The target was the protein component of ribonuclease P from Actinomycetota, part of the enzyme that trims the 5′ ends of precursor tRNAs.

Target sequence: MSDAASGATASVSACGLGPDAPSSRLVVARAVAASPRRAAPYTSLRRSSDIGMVRRIGIRRRVGGITTFVATGEPGLPRVAFVAGRAAGSAVRRNRAKRRMREAVRRAPLREGYDYVVTADGSVSEAPFATVVAWVQAALAEE

The starting binder was a helical, 65-residue minibinder: SRRRRFLREMFGNFLRAIEEMLREGEDKELLLRLGFRILRNMDRFGFDDRRIERRVERFIRRVRQ

Predicted starting complex, target first:
């Protein structure tokens, strides 16, 4: 198994490695045998200038209440930002939308070397969670 | 291939965006970094497209003048 998450919770889903994602970061421990269910790890895209740049240069896709922006970034783990602006509603609803997007993204195959911005409108805090997962999966698909 | 089409769309969009930034008077040092970032990422992803490469090189020349 190519999963490197030794001792981590196992995943029964397909590995989170994306199609051309280099496995250099994930081909880490040769003796590690764990096969976790979870998608490949990612780090936070935190700087506002980086987030703004991805929104400006990235490929925009909208599915349901989710809009994603995807751009090539630096080598290594994918970086992700979750954004819920005023269109997503009150502060409570925005926080709920962010949590739901984080959970949905954990099931998505993010690709190494890419930066992602995942945004929500007001429907994301209200829709069934399975619907939000489907929106995120479709919005992050290459096709 | 679908991946080649995706990368072409991505780098094309990136280039259009920085060309617009140049027209808006964005900082030249930032624009140079972005232009070289396109070339570096094209190489890293194995994406070889001579038309896009020439446009990026022309962009870099414009910024330097």
């Amino acid at each position: 198994m190519s999963d490197a998450a030794s001792g981590a919770t196992a995943s029964v889903s397909a590995c989170g490695l994306g199609p051309d994602a280099p496995s250099s970061r994930l081909v880490v421990a040769r003796a590690v045998a764990a096969s976790p269910r979870r998608a490949a790890p990612y780090t936070s895209l935190r700087r506002s200038s980086d987030i703004g740049m991805v929104r400006r240069i990235g490929i925009r896709r909208r599915v349901g209440g989710i809009t994603t922006f995807v751009a090539t970034g630096e080598p290594g783990l994918p970086r992700v930002a979750f954004v819920a602006g005023r269109a997503a509603g009150s502060a409570v609803r925005r926080n709920r939308a962010k949590r739901r997007m984080r959970e949905a993204v954990r099931r998505a195959p993010l690709r190494e070397g890419y930066d992602y911005v995942v945004t929500a409108d007001g429907s994301v805090s209200e829709a069934p969670f399975a619907t939000v997962v489907a929106w995120v999966q479709a919005a992050l698909a290459e096709e | 291939s679908r991946r080649r089409r995706f990368l072409r769309e991505m780098f094309g969009n990136f280039l259009r965006a920085i060309e617009e930034m140049l027209r808006e008077g964005e900082d030249k040092e930032l624009l140079l970094r972005l232009g070289f970032r396109i070339l570096r990422n094209m190489d890293r992803f194995g994406f070889d497209d001579r038309r896009i490469e020439r446009r990026v090189e022309r962009f870099i020349r414009r910024v330097r003048q």

The site on the target ran from a helix bearing M53, R56 and I57 across strand residues I59, V70, T72 and Y114, with loops supplying G58, G73, E74, P75, G113, E142 and E143. The binder faced it with its first two helices. Each round made one or more replacements in the best design so far and was compared with it. Nothing was measured in a lab: every structure and every outcome here was computed.

Round 1 made the replacement M10L in the binder's first helix, where methionine had rested against the target's I59, V70, A71, T72 and Y114. Carrying M10L, the binder was predicted to bind far better than the starting design, and the change was kept. Leucine touched only I59, T72 and Y114, so wider contact did not explain the gain. Its shorter, less flexible side chain may have settled more easily onto this largely nonpolar patch.

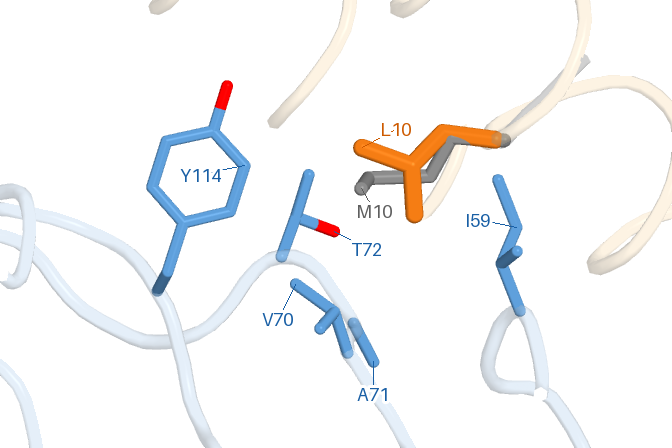
M10L, with the old side chain in gray, the new one in orange, and target residues I59, V70, A71, T72 and Y114 in blue. In every panel, a dashed line is a polar contact in that particular model; some don't hold up in repeat predictions, and the text doesn't count them.

Round 2 tried F6H/L10Q in the first helix. F6 had lain against the target's Y114 and E142, and L10 against I59, T72 and Y114. The predicted consequence was greatly weakened binding, and the pair was dropped. The binder could no longer be placed reliably. Making both side chains more polar probably spoiled a hydrophobic cluster, though their effects could not be separated.

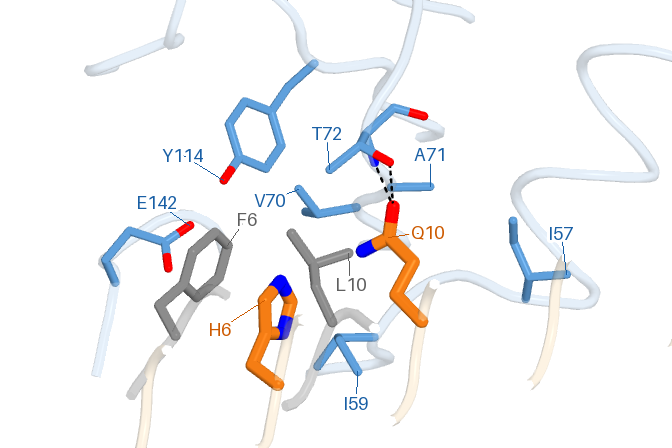
F6H/L10Q among target residues including I59, T72, Y114 and E142.

Round 3 turned to F6L alone, replacing the ring that met the target's Y114 and E142. It badly hurt predicted binding and was discarded. Leucine still reached E142 but lost Y114. Hydrophobicity alone seemed insufficient here, and the size or flat face of phenylalanine probably mattered for meeting the tyrosine.

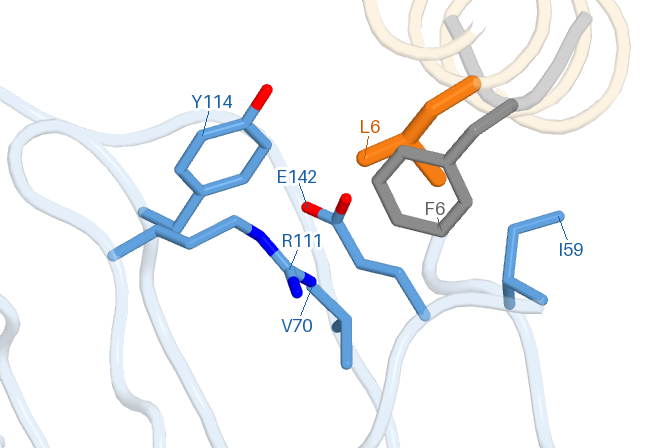
F6L beside target residues I59, V70, R111, Y114 and E142.

Round 4 introduced F6E/F45M. Both old rings had touched the target's Y114, with F6 also meeting E142, and F45, from the second helix, meeting T72 and G113. Upon these replacements, the complex was expected to form much less readily, and neither was kept. No dependable pose emerged. Glutamate may have been repelled by E142, and Y114 had lost aromatic partners from both helices.

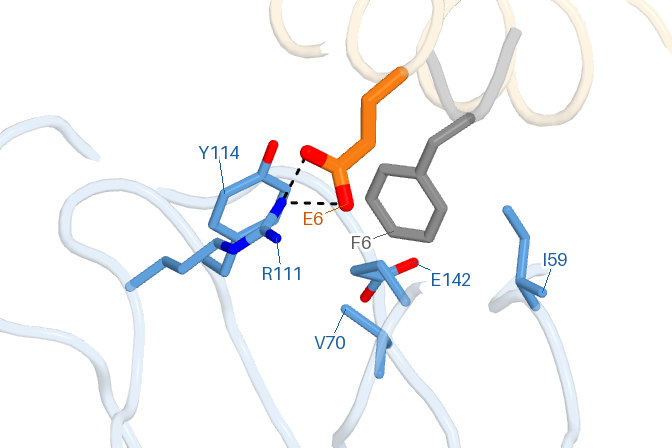
F6E beside target residues I59, V70, R111, Y114 and E142.

Round 5 made R3L/L7V in the first helix. R3 had sat near the target's like-charged R111, while L7 only grazed Y114. After R3L/L7V, the binder was predicted to bind far more loosely, and the pair was set aside. L3 rested on R111 and V7 still grazed Y114, while the binder's L10 gained contact with V70 and its E26 formed a salt bridge with R56. These seemingly favorable contacts did not explain the loss.

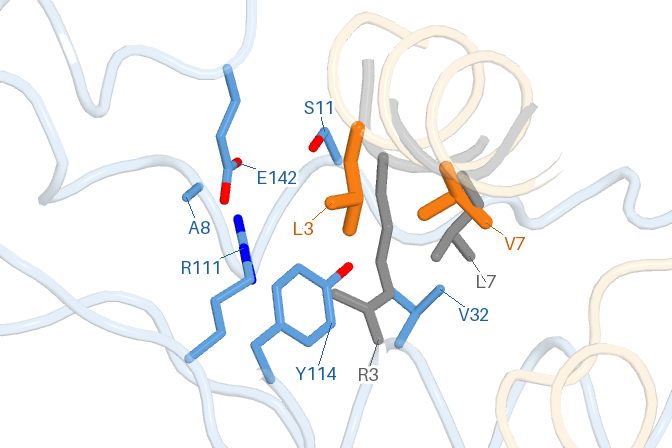
R3L/L7V near target residues including R111, Y114 and E142, with the old binder laid onto the new pose.

Round 6 tried R8K/N13Q, also in the first helix. R8 had no lasting target contact, whereas N13 hydrogen-bonded to the backbone of the target's I57 and G58 and leaned on I59. Carrying R8K/N13Q, the binder was predicted to bind better, and both replacements went forward. K8 stayed free of the target, Q13 only brushed R56 through I59, and the binder's F6 gained contact with I59. Improved seating of that ring may have helped, but neither replacement could be credited alone.

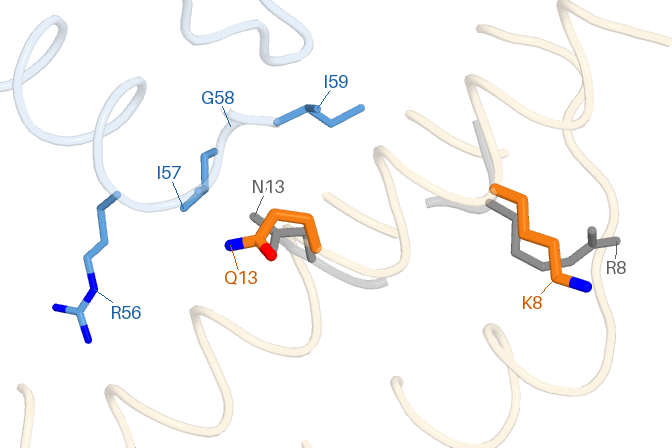
R8K/N13Q with target residues R56, I57, G58 and I59.

Round 7 tested F6Q, at a ring that now touched the target's I59, Y114 and E142. The computed consequence was much weaker binding, so F6 stayed. The variant had no trustworthy placement. Since both neutral, polar glutamine and nonpolar leucine had fared poorly on their own, the position appeared to need a large hydrophobic ring.

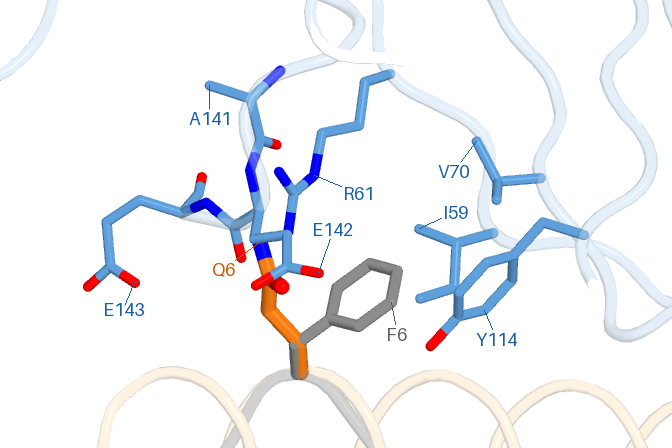
F6Q laid onto the earlier design's pose, near target residues including I59, Y114 and E142.

Round 8 concerned F14K, at a first-helix residue that had rested on the target's I57. It severely hurt predicted binding and was rejected. The binder's position became uncertain, leaving no new contacts to interpret. A likely cost was bringing a charge against isoleucine, which offers nothing to make up for the water that lysine must shed.

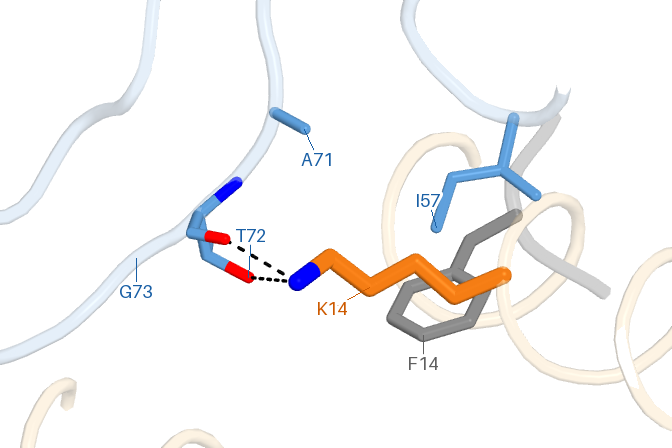
F14K beside target residues I57, A71, T72 and G73.

Round 9 made F14L/A17V, changing first-helix neighbors that both touched the target's I57. Upon this change, the complex was predicted to form far less readily, and the pair was dropped. No reliable arrangement was found. Both new residues were nonpolar, which pointed toward shape: leucine may have covered I57 poorly, or valine, branched close to the backbone, may have strained the helix.

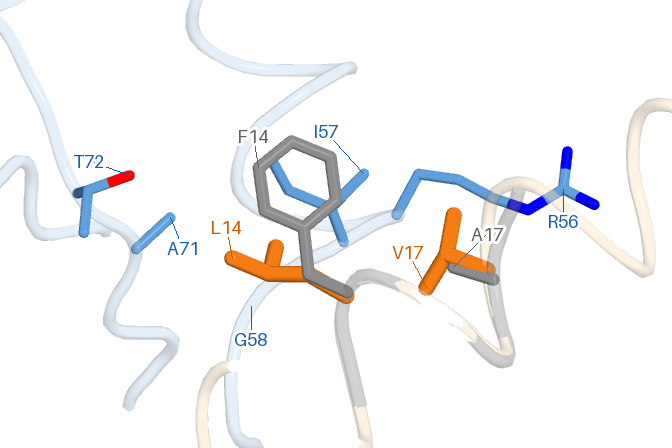
F14L/A17V laid onto the earlier design's pose, near target residues including R56, I57 and T72.

Round 10 introduced L22F/N41D. L22, in the first helix, had no regular target partner, while N41, in the second, lay against the target's T72 and hydrogen-bonded to it. After L22F/N41D, the binder was expected to bind tighter, and this became the best design so far. F22 remained off the interface and D41 kept the same interactions, so the contacts left the gain unexplained. Aspartate may have accepted a stronger hydrogen bond from the threonine, or F22 may have steadied the binder's fold.

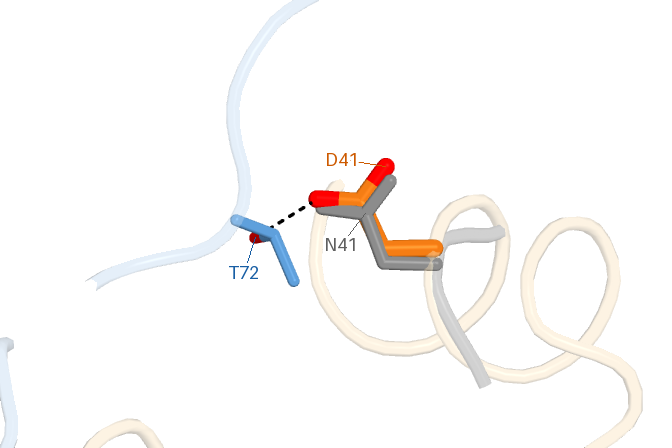
N41D beside target residue T72.

Round 11 tried L10K, where leucine sat against the target's I59, T72 and Y114. Carrying L10K, the binder was predicted to bind far worse than the best design so far, and L10 was retained. No convincing pose remained. Together with the earlier glutamine variant and the gain from methionine to leucine, this suggested a position suited to a compact, nonpolar side chain.

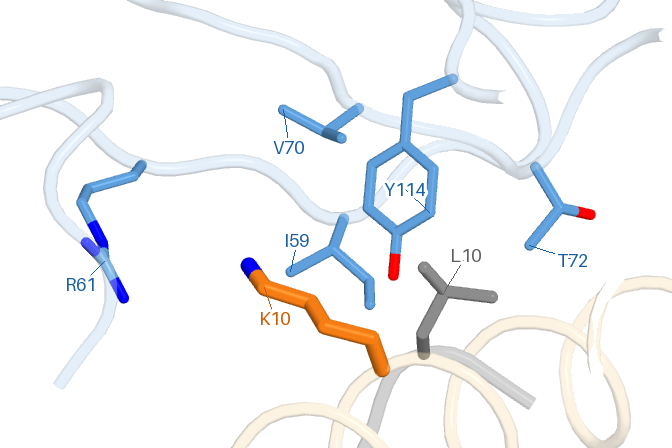
L10K among target residues I59, R61, V70, T72 and Y114.

Round 12 made R2V/E24S at opposite ends of the first helix. R2 had skimmed the target's E143, and E24 had formed a salt bridge with R56. The modelled consequence was weakened binding, and neither was kept. V2 settled against E143, S24 had no lasting partner, and Q13 gained contact with I59. The target's R56 also lost the binder's E20 and paired with E26. Removing either charge could have been responsible.

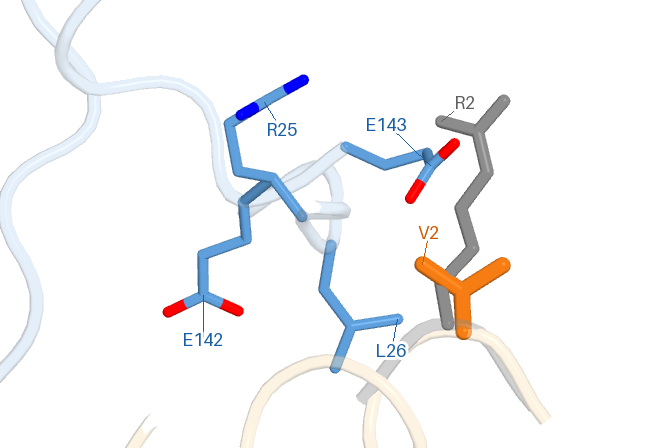
R2V near target residues R25, L26, E142 and E143, with the old binder laid onto the new pose.

Round 13 brought A17I/F45S, one replacement in each contacting helix. A17 had touched the target's I57, and F45 had covered T72, G113 and Y114. The pair greatly hurt predicted binding and was discarded. I17 reached R56 and I57, but S45 lost touch with the target. Despite some new contacts elsewhere, the binder's F6 lost E142, L10 lost Y114 and F11 lost T72. Losing the ring, adding bulk at position 17, or both had probably shifted the binder.

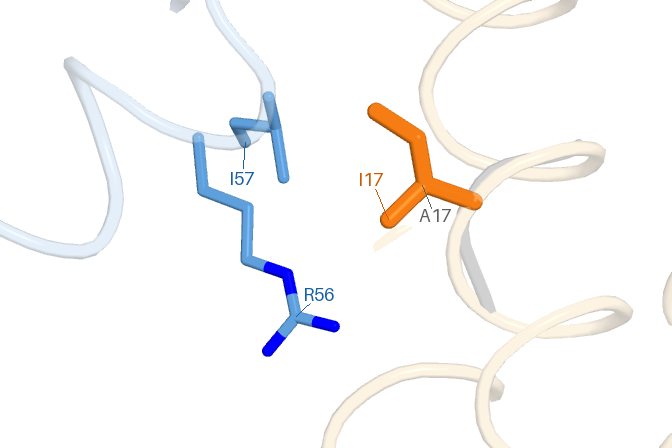
A17I beside target residues R56 and I57, with the old binder laid onto the new pose.

Round 14 tested R3M/F14I. By then R3 had no persistent target contact, while F14 still lay on the target's I57. Upon R3M/F14I, the complex was computed to form less readily, and the pair was dropped. M3 met R111, I14 kept I57 and Q13 gained I59, but L10 lost T72, and the target's R56 traded E20 for E26. Isoleucine may have only partly filled the ring's role, although R3M could also have contributed.

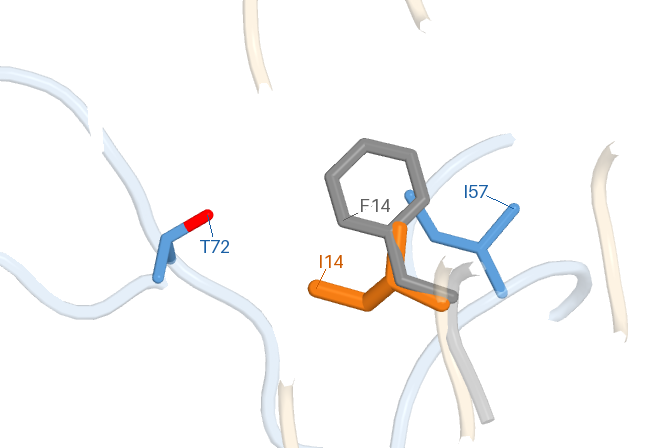
F14I beside target residues I57 and T72.

Round 15 made E24K, reversing the charge of a residue salt-bridged to the target's R56. After E24K, the binder was predicted to bind about as before, so E24 stayed. K24 made no steady contact, and R56 again left the binder's E20 for E26. The arginine seemed able to accept another acidic partner. The same exchange had occurred with R2V/E24S, hinting that the loss there had a different cause.

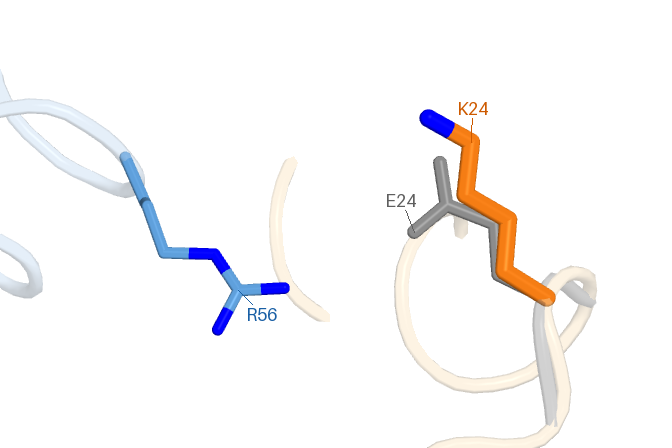
E24K beside target residue R56.

Round 16 tried M21W in the first helix, where methionine had leaned on the target's R56. Carrying M21W, the binder was predicted to bind worse, and the replacement was not kept. Tryptophan spread across M53, R56 and I57, but the binder's E20 and E24 both lost their salt bridges to R56. The bulky ring probably disrupted that pairing, and this time E26 did not step in.

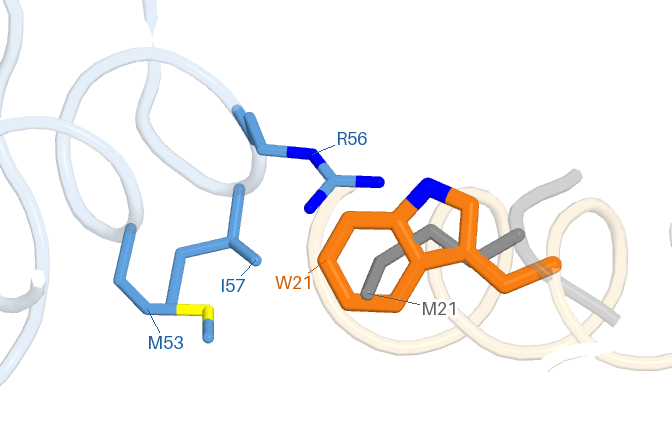
M21W beside target residues M53, R56 and I57.

Round 17 introduced F11N/E20Y in the first helix. F11 had rested on the target's T72, and E20 had paired with R56. The predicted consequence was sharply weakened binding, and both were rejected. The binder could not be positioned with confidence. Since the E20 salt bridge had vanished harmlessly with E24K, losing the F11 ring was a plausible cause, though a bulky tyrosine near R56 could also have interfered.

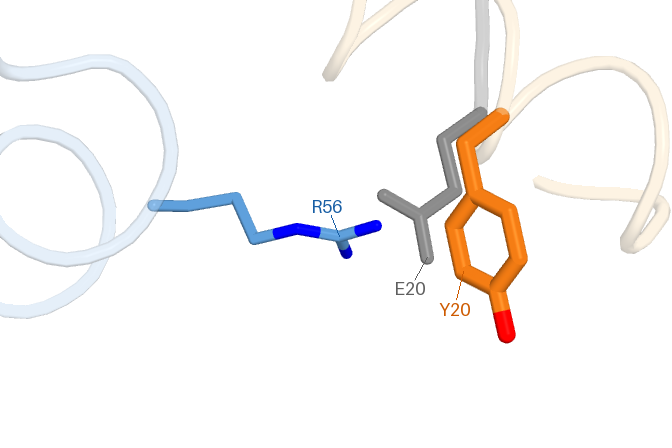
E20Y laid onto the earlier design's pose, beside target residue R56.

Round 18 took up F11V/F14K, replacing the rings that touched the target's T72 and I57, respectively. The pair hurt predicted binding greatly and was dropped. V11 lost contact, while K14 lay along I57 and hydrogen-bonded to T72. The binder's L10, Q13 and M21 gained contacts, but F6 lost I59, E20 lost R56, and R37 lost its hydrogen bond to the T72 backbone. The new interactions apparently could not make up for the lost aromatic packing, consistent with F14K alone.

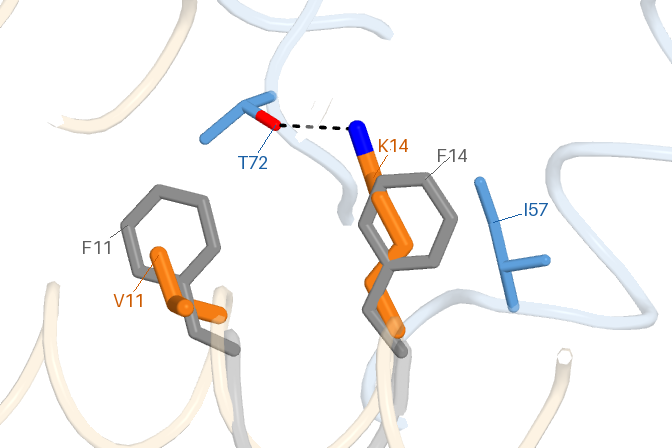
F11V/F14K beside target residues I57 and T72.

Round 19 made Q13N, restoring the original residue where glutamine lightly touched the target's R56, I57, G58 and I59. After Q13N, the binder was expected to bind much as before, and Q13 remained. Asparagine recovered its hydrogen bonds to the backbone of I57 and G58 with no evident benefit, perhaps because they merely replaced bonds to water. This suggested that the gain in round 6 owed more to R8K, for reasons the contacts did not reveal.

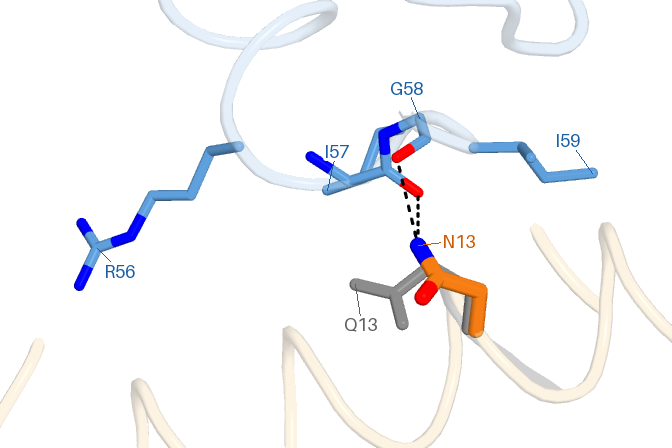
Q13N beside target residues R56, I57, G58 and I59.

The best design overall came from round 10 and carried R8K/M10L/N13Q/L22F/N41D. It was predicted to bind far better than the starting design, with a confidently modelled interface.

Final sequence: SRRRRFLKELFGQFLRAIEEMFREGEDKELLLRLGFRILRDMDRFGFDDRRIERRVERFIRRVRQ

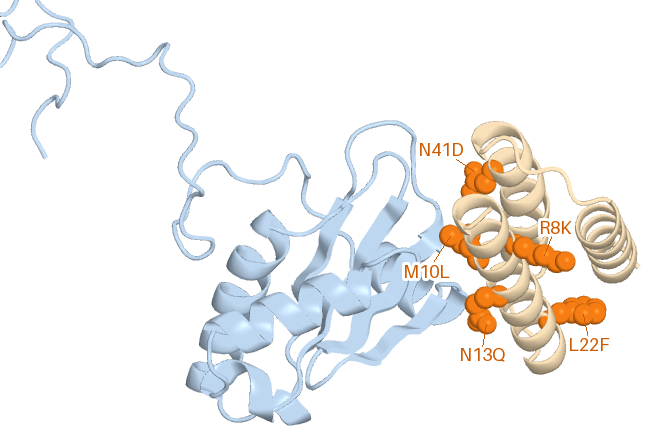
The final complex, with the target in pale blue, the binder in pale orange, and side chains that differ from the start as orange spheres.

Taken together, the predictions favored a well-fitted hydrophobic face over the target's I57, I59, T72 and Y114. The clearest preferences in the binder were phenylalanine at position 6, against I59 and Y114, and leucine at 10, against I59, T72 and Y114. Phenylalanine at 14, over I57, outperformed every variant tried there. Phenylalanines at 11 and 45 and a small alanine at 17 also appeared worth keeping, although they were changed only in pairs.

Around that core, the favored design hydrogen-bonded to the target's T72 and G73 through R37, D41 and R44, and offered the target's R56 an acidic partner, whose exact position seemed flexible. It also held K8 and F22 away from the interface, with the benefit of F22 never separated from that of D41. The predictions argued against polar or charged side chains at binder positions 6, 10 and 14, smaller substitutes for the core rings, and tryptophan at 21, where added contact came at the expense of the salt bridges to R56.